Researcher: The target is a bacterial HicB family protein, and the site spans a helix, neighbouring strands and loops. The binder is an antibody Fv, numbered sequentially along each chain.

Target: MTYKGYTGRVEFDDEAMTFHGEVIGIRDVVTFQGKTVNELEKAFHDSVDDYLDMCKSRGEEPEKPFSGSSW

Starting design: VH: QVQLVQSGGEVKKPGASVKVSCKASGYISDKDIISWVRQAPGQGLEWMGWIVMGFGVKNYEQKFQGRVTMTTDTSTGTAYMELRSLTSDDTAVYYCARLLKDEELDADHVAMDVWGQGTTVTVSS VL: DIQLTQSPDSLAVSLGERATINCKSSQSLLDSDLNKNALAWYQQKPGQPPKLLIYWASRRASGVPDRFSGSGSGTDFTLTISSLQAEDVAVYYCQQSLNKTFTFGGGTKVDIK

Predicted starting complex, target first:
């Protein structure tokens, strides 16, 4: 799944009955979860937006994930 | 209206693999969920697993863990189910189905509302 | 694992009469977050895929005739065909969807007497 150039990788935990995801291709640990596919998508978008806001508030450039053009 | 069109029937030998395709005719979103169900001759329905079309996240029934792989190609709106190490017990009609979502309750995985026509797989020794 | 037991295995009902099919679950199908019973009913005719009739135990799917109704809660569920028609000859399956997994009942064959 993709949002604002970031990629999320998702797994389903069949014991917790919850989707778990992680933004990949960056050094920071950015995770998200949801109980439904709609909740999961919203959580992914919110986690990316929160990451970008955090970078801005610290005066840091957000890390750019690979986009298939990284060498 | 979404229709699910499956690949044609196959005859396989024990130990082989089979890969069944399930193509959506019409609109299918990345958030849609495809389930796979099989039915042996004269028997009931057996759930195999599901996959979310655009997210690639999946859940397999324990019986099929290690033998089944479910994938999607979002550019063509196609889901795939591959079953390996076939035995005669795997002779069945294989169905794909889209899962019903209840938008009012924000619930997914409710039921199976759109079904493919089925793919007959025969495993003969 | 949730097991579903349907009864009877088969029944014959005269045209226009009531058909009643039971489904019993080994554990409650109440989804406590949604306050809904995670049970569906399907109709399957020979050579055809299953067709969804009922979900959430009692809610008819789009296009399903009013003669089909579902009832029950917890562990005991019923599909009722209030006035059997010739086109209702089929096998009927219950299905649970609790915890995003699926189990089907063994099926009930309905014939015209």
């Amino acid at each position: 799944m993709t949002y604002k150039g970031y990629t999320g990788r998702v797994e389903f935990d069949d014991e917790a009955m919850t989707f778990h995801g992680e933004v990949i291709g960056i050094r920071d640990v950015v995770t998200f979860q949801g109980k439904t596919v709609n909740e999961l998508e919203k959580a992914f978008h919110d986690s990316v937006d929160d990451y970008l806001d955090m970078c801005k508030s610290r005066g840091e450039e957000p890390e750019k994930p690979f986009s298939g053009s990284s060498w | 209206q979404v229709q699910l069109v499956q690949s044609g029937g196959e005859v396989k030998k024990p130990g082989a693999s089979v890969k069944v395709s399930c193509k959506a005719s019409g609109y299918i979103s990345d958030k849609d969920i495809i389930s796979w169900v099989r039915q042996a001759p004269g028997q009931g329905l057996e759930w195999m697993g599901w996959i979310v079309m655009g997210f690639g996240v999946k859940n397999y029934e324990q019986k099929f863990q290690g033998r089944v792989t479910m994938t999607t190609d979002t550019s063509t709106g196609t889901a795939y189910m591959e079953l390996r190490s076939l035995t005669s017990d795997d002779t069945a009609v294989y169905y794909c189905a889209r899962l019903l979502k209840d938008e009012e309750l924000d619930a997914d995985h409710v039921a199976m509302d759109v079904w493919g026509q089925g793919t007959t797989v025969t495993v003969s020794s | 694992d949730i097991q579903l037991t349907q009864s009877p295995d088969s029944l014959a009902v005269s045209l226009g009469e009531r058909a009643t099919i039971n489904c019993k679950s080994s554990q409650s199908l109440l989804d406590s977050d949604l306050n809904k019973n995670a049970l569906a009913w399907y109709q399957q005719k020979p050579g055809q895929p299953p067709k969804l009739l009922i979900y959430w135990a009692s809610r008819r799917a789009s296009g399903v005739p009013d003669r089909f109704s579902g009832s029950g809660s917890g562990t005991d569920f019923t599909l009722t065909i209030s006035s059997l028609q010739a086109e209702d000859v089929a096998v009927y399956y219950c299905q649970q969807s609790l915890n995003k997994t699926f189990t089907f009942g063994g099926g009930t064959k309905v014939d015209i007497k």

How do they meet?

Modeller: All structures and binding effects here are computed and would need experiments to confirm them. Heavy-chain W50, V52, F55 and V57 cover a hydrophobic patch including target V10, F12, F19 and V37. Heavy-chain K31, D106 and D108 make polar contacts along target V37 to E41.

Researcher: Suppose we swap in heavy-chain D to E at position 108 and light-chain S to D at position 32. Is that an upgrade?

Modeller: No, a predicted downgrade, so the start remains the parent, our best design so far. The longer E108 keeps the hydrogen bond to target V37's backbone and adds bonds to N38, but heavy-chain I33 loses target V37 and heavy-chain F55 loses target L40. The extra reach may disturb nearby packing. Light-chain position 32 has no lasting contact either way.

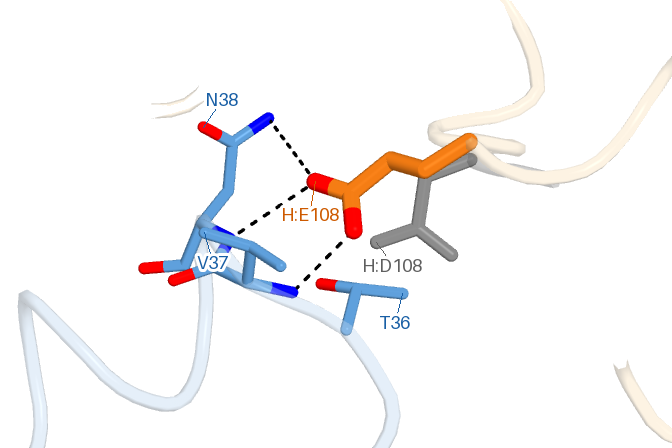
Heavy-chain D to E at position 108 near target T36, V37 and N38, with the old side chain gray, the new orange and the target blue. In every panel, a dashed line is a polar contact in that particular model; the description keeps to bonds found in a majority of the models.

Researcher: How does predicted affinity change with heavy-chain L to G at position 99?

Modeller: It holds about steady, and the parent stays. Neither residue engages the target, though heavy-chain D106 now rests against target T36.

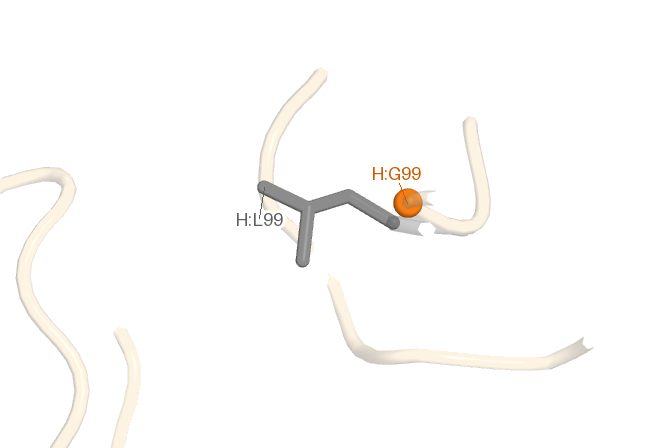
Heavy-chain L to G at position 99, with no target residue close enough to draw.

Researcher: Are heavy-chain N to M at position 59 and light-chain K to W at position 100 likely to hurt?

Modeller: No, they are predicted to help, and this becomes the parent. M59 keeps target F12 and adds D14. W100 gives up lysine's hydrogen bond to the backbone of target K35 but extends from F12 onto M17 and F19. A broad aromatic ring plausibly suits that nonpolar surface, although neither mutation is tested alone.

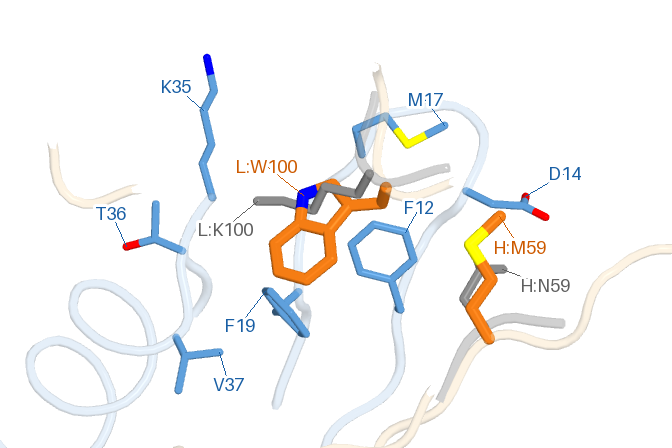
Light-chain K to W at position 100 and heavy-chain N to M at position 59, near target F12, D14, M17 and F19.

Researcher: Is heavy-chain K to R at position 31, with D to P at position 108, bad news?

Modeller: Yes, predicted binding suffers badly. In the parent, K31 forms a salt bridge with target E41 and D108 bonds to target V37's backbone. Proline's side chain cannot make that bond, but with no reliable structure for this design, the cause is uncertain.

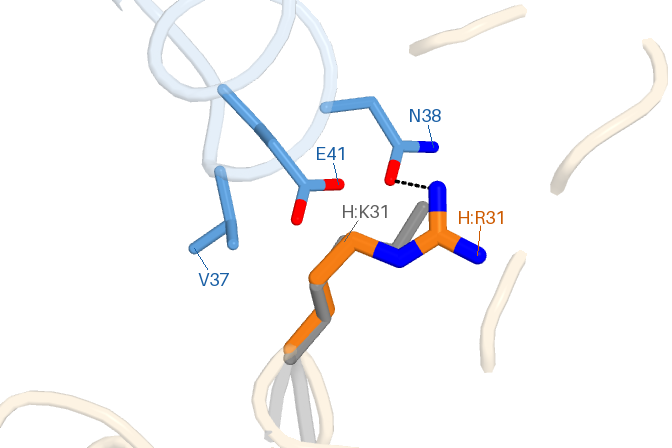
Heavy-chain K to R at position 31, with target V37, N38 and E41.

Researcher: Assume heavy-chain K to H at position 31 and D to S at position 106. Does binding drop?

Modeller: No, it is predicted to stay about level, leaving the parent unchanged. H31 keeps the hydrogen bond to target N38 and replaces the E41 salt bridge with another. S106 loses target T36 and N38 but bonds to E39, whose charge may repel aspartate. These trades may cancel.

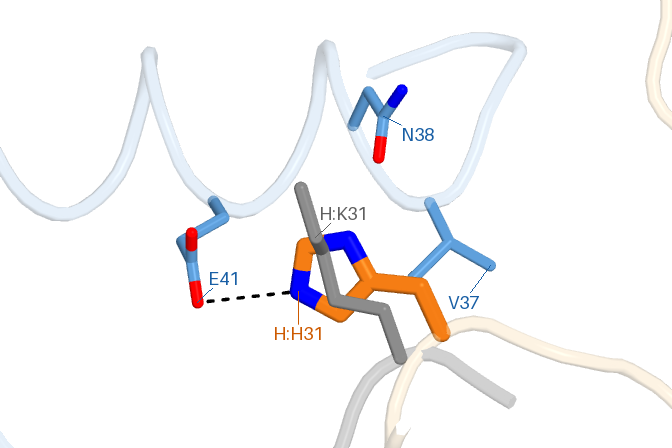
Heavy-chain K to H at position 31, with target V37, N38 and E41.

Researcher: What is the likely effect of heavy-chain L to G at position 99 on the current parent?

Modeller: A predicted gain, and it is carried forward. The position still has no stable target contact, while heavy-chain F55 picks up target E41, suggesting an indirect effect. The same mutation is neutral on the starting design, so its value seems to depend on the surrounding sequence.

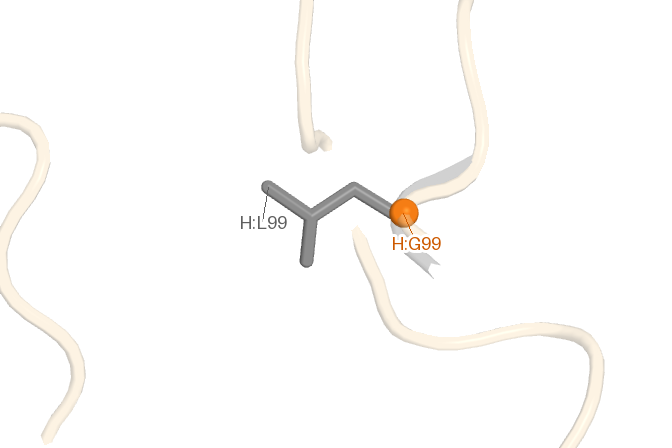
Heavy-chain L to G at position 99, with no target residue in drawing range.

Researcher: Would heavy-chain V to I at position 57 be an upgrade?

Modeller: No, a large predicted downgrade. Both residues lie against target V10, E11, F12 and F19, but heavy-chain F55 loses target L40 and E41. Isoleucine's extra carbon may crowd a snug fit and shift the loop. A new salt bridge from light-chain D33 to target K35 does not compensate.

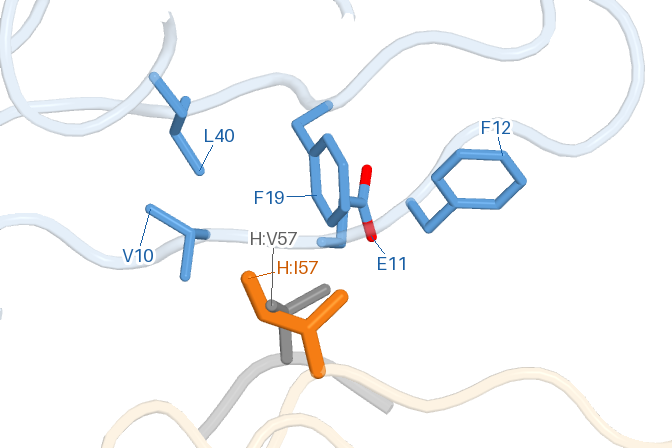
Heavy-chain V to I at position 57, with target V10, E11, F12 and F19.

Researcher: Describe the change from heavy-chain G to Q at position 54 and D to Y at position 106.

Modeller: Predicted affinity falls sharply. In the parent, G54 grazes target M1, and D106 hydrogen-bonds to target T36 and N38. Both replacements add bulk that may not fit, but the new complex is too uncertain to interpret.

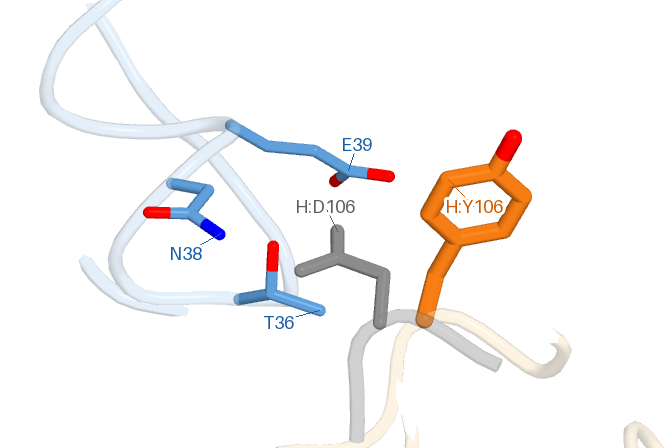
Heavy-chain D to Y at position 106, with target T36, N38 and E39.

Researcher: Is heavy-chain E to Q at position 103, with D to E at position 106, likely to hurt?

Modeller: Yes, it is expected to hurt greatly. Position 103 loses its faint contact with target N38. E106 only brushes target T36, without aspartate's hydrogen bonds to T36 and N38. Position 106 keeps its charge, so length may matter there.

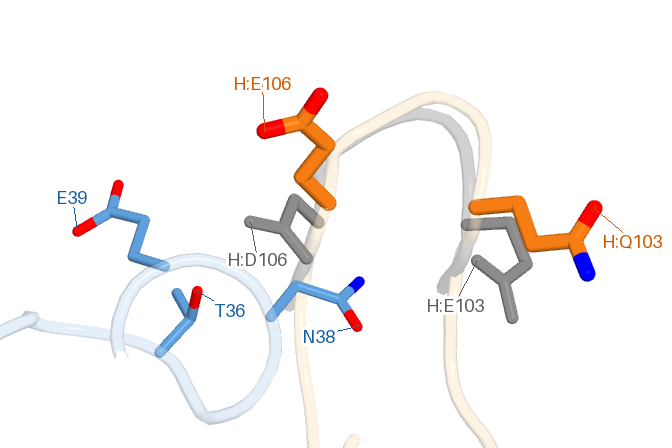
Heavy-chain D to E at position 106 and E to Q at position 103, with target T36, N38 and E39.

Researcher: Are heavy-chain K to E at position 31 and light-chain N to R at position 99 bad news?

Modeller: Yes, modelled binding suffers. E31 loses the hydrogen bond to target N38 and puts a negative charge beside E41, where lysine forms a salt bridge. That probably outweighs the new bond from R99 to target D14's backbone.

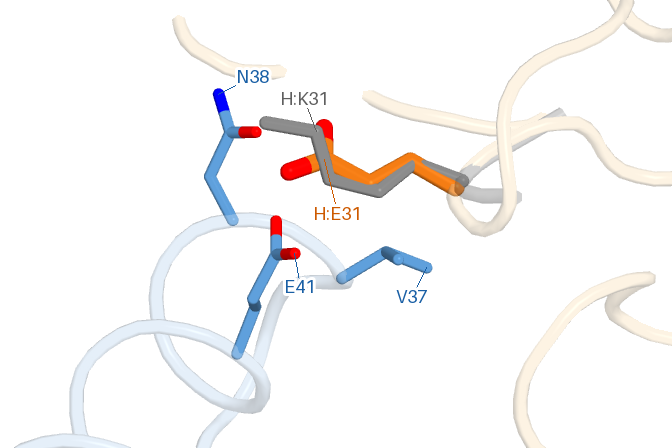
Heavy-chain K to E at position 31, with target V37, N38 and E41.

Researcher: Assume heavy-chain K to F at position 31 and V to M at position 57. Is a drop predicted?

Modeller: Yes, a steep one, with no trustworthy placement on the target. Methionine may overfill valine's spot by target F12 and F19, or phenylalanine may fit poorly where lysine meets target V37 and E41.

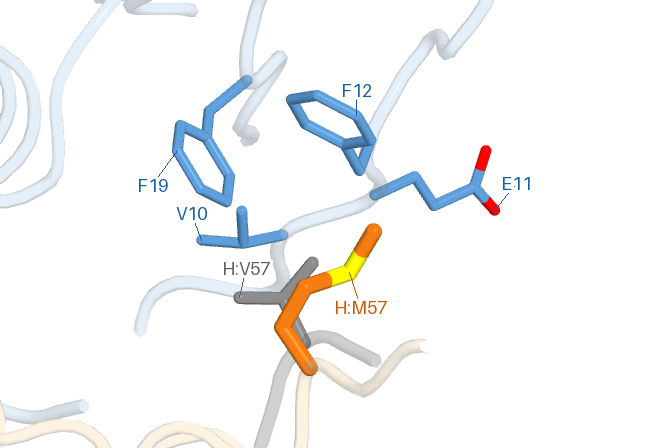
Heavy-chain V to M at position 57, with target V10, E11, F12 and F19.

Researcher: What is the likely effect of heavy-chain V to A at position 52 and D to S at position 106?

Modeller: A large predicted loss, and the new contacts are unresolved. Alanine may leave a gap where valine meets target V37, while serine may forfeit the bonds to T36 and N38. S106 is tolerated alongside heavy-chain H31, which casts suspicion on A52 without isolating it.

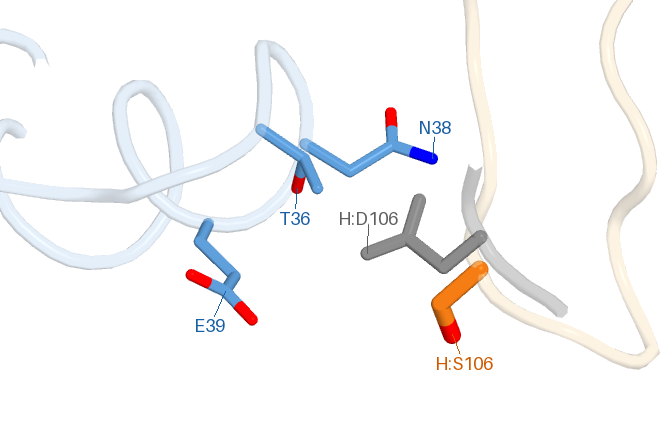
Heavy-chain D to S at position 106, with target T36, N38 and E39.

Researcher: Suppose we swap in heavy-chain I to R at position 33. An upgrade?

Modeller: No, a severe predicted downgrade. I33 lightly touches target V37, and a long, charged side chain may be hard to house beside that nonpolar residue. No dependable structure emerges to check this.

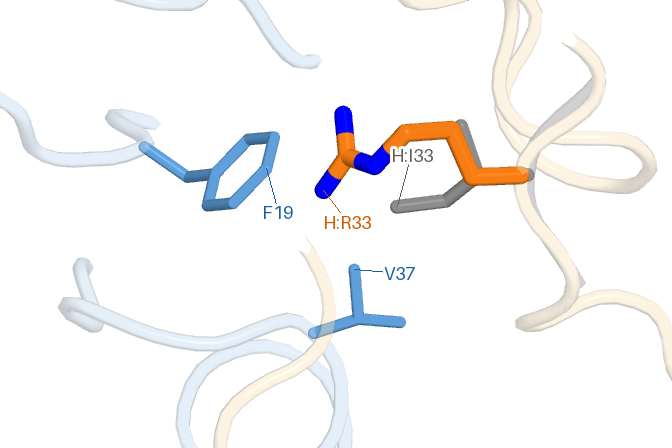
Heavy-chain I to R at position 33, with target F19 and V37.

Researcher: How does affinity respond to heavy-chain K to I at position 58 and D to L at position 106?

Modeller: Predicted affinity falls a long way. Leucine's side chain cannot hydrogen-bond to target T36 and N38, and merely skims T36, a plausible cause. Position 58 makes no steady contact either way, though heavy-chain F55 and V57 lose target E41 and E11, respectively.

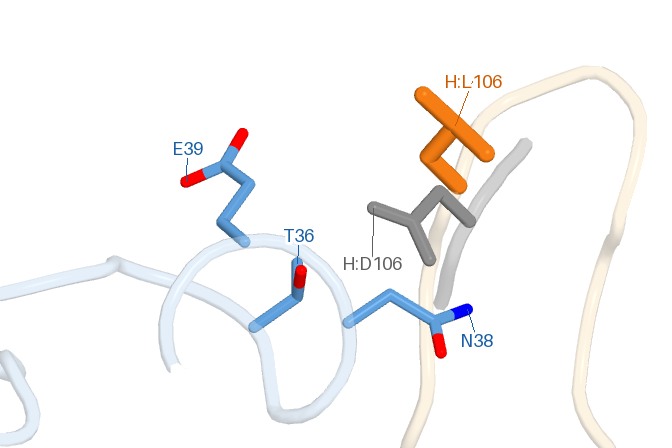
Heavy-chain D to L at position 106, with target T36, N38 and E39.

Researcher: Is heavy-chain K to L at position 31, with K to T at position 58, likely to hurt?

Modeller: No, it is predicted to help, and this becomes the parent. L31 keeps its packing against target V37 and E41 without lysine's salt bridge or hydrogen bond, and T58 just reaches target F12. Heavy-chain G54 gains a backbone-to-backbone hydrogen bond with target M1, heavy-chain V52 gains target F19, and heavy-chain F55 trades target V37 for V10. Better seating of that loop may repay the lost polar contacts, though either mutation could be responsible.

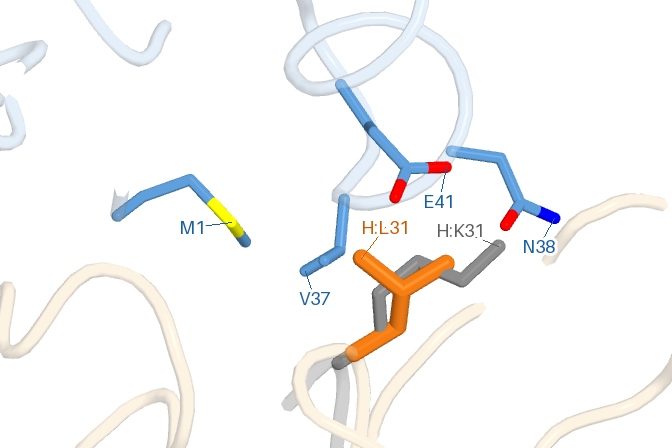
Heavy-chain K to L at position 31, with target M1, V37, N38 and E41.

Researcher: Is light-chain F to Y at position 102 bad news?

Modeller: No, the prediction is neutral, and the parent stays. Neither ring holds a target contact, so the added hydroxyl appears to contribute little.

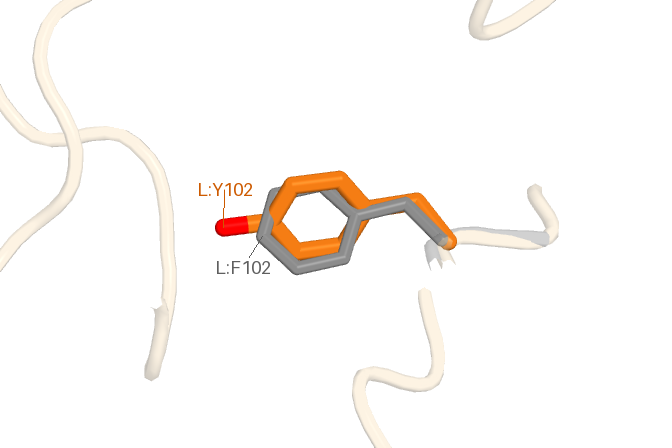
Light-chain F to Y at position 102, with no target residue near enough to show.

Researcher: Which design is best overall?

Modeller: The one combining heavy-chain L31, T58, M59 and G99 with light-chain W100. Its predicted binding is far better than the start's, and its interface is confidently modelled.

Final design: VH: QVQLVQSGGEVKKPGASVKVSCKASGYISDLDIISWVRQAPGQGLEWMGWIVMGFGVTMYEQKFQGRVTMTTDTSTGTAYMELRSLTSDDTAVYYCARGLKDEELDADHVAMDVWGQGTTVTVSS VL: DIQLTQSPDSLAVSLGERATINCKSSQSLLDSDLNKNALAWYQQKPGQPPKLLIYWASRRASGVPDRFSGSGSGTDFTLTISSLQAEDVAVYYCQQSLNWTFTFGGGTKVDIK

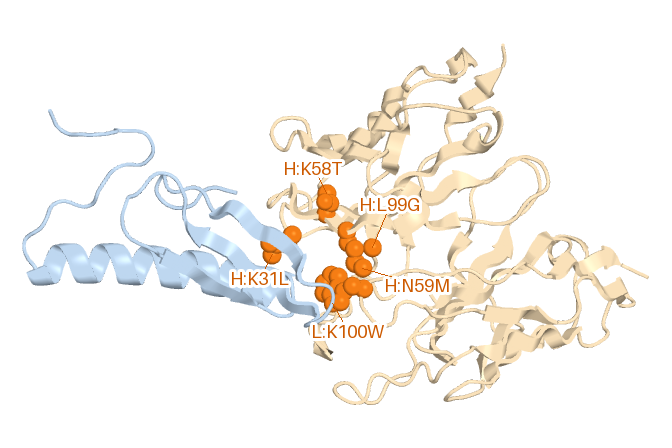
The final complex, with the target pale blue, the binder pale orange and side chains that differ from the start as orange spheres.

Researcher: What does this target want from a binder?

Modeller: The predictions favor close-fitting nonpolar coverage. Heavy-chain W50, V52, V57 and M59 and light-chain W100 gather around target F12 and F19, while the ring of heavy-chain F55 spans target M1, V10, L40, E41 and F44. At heavy-chain position 31, leucine against target V37 and E41 suffices, with no salt bridge required.

At the start of the target helix, they favor short hydrogen-bond acceptors: heavy-chain D106 for target T36 and N38, and heavy-chain D108 for target V37's backbone. Heavy-chain G99 seems to help indirectly, depending on context.

The clearest things to avoid in the heavy chain are isoleucine at 57 and arginine at 33. Paired mutations also argue, less directly, against a negative charge at 31, a smaller residue at 52, larger ones at 54 or 106, and glutamate or proline at 108.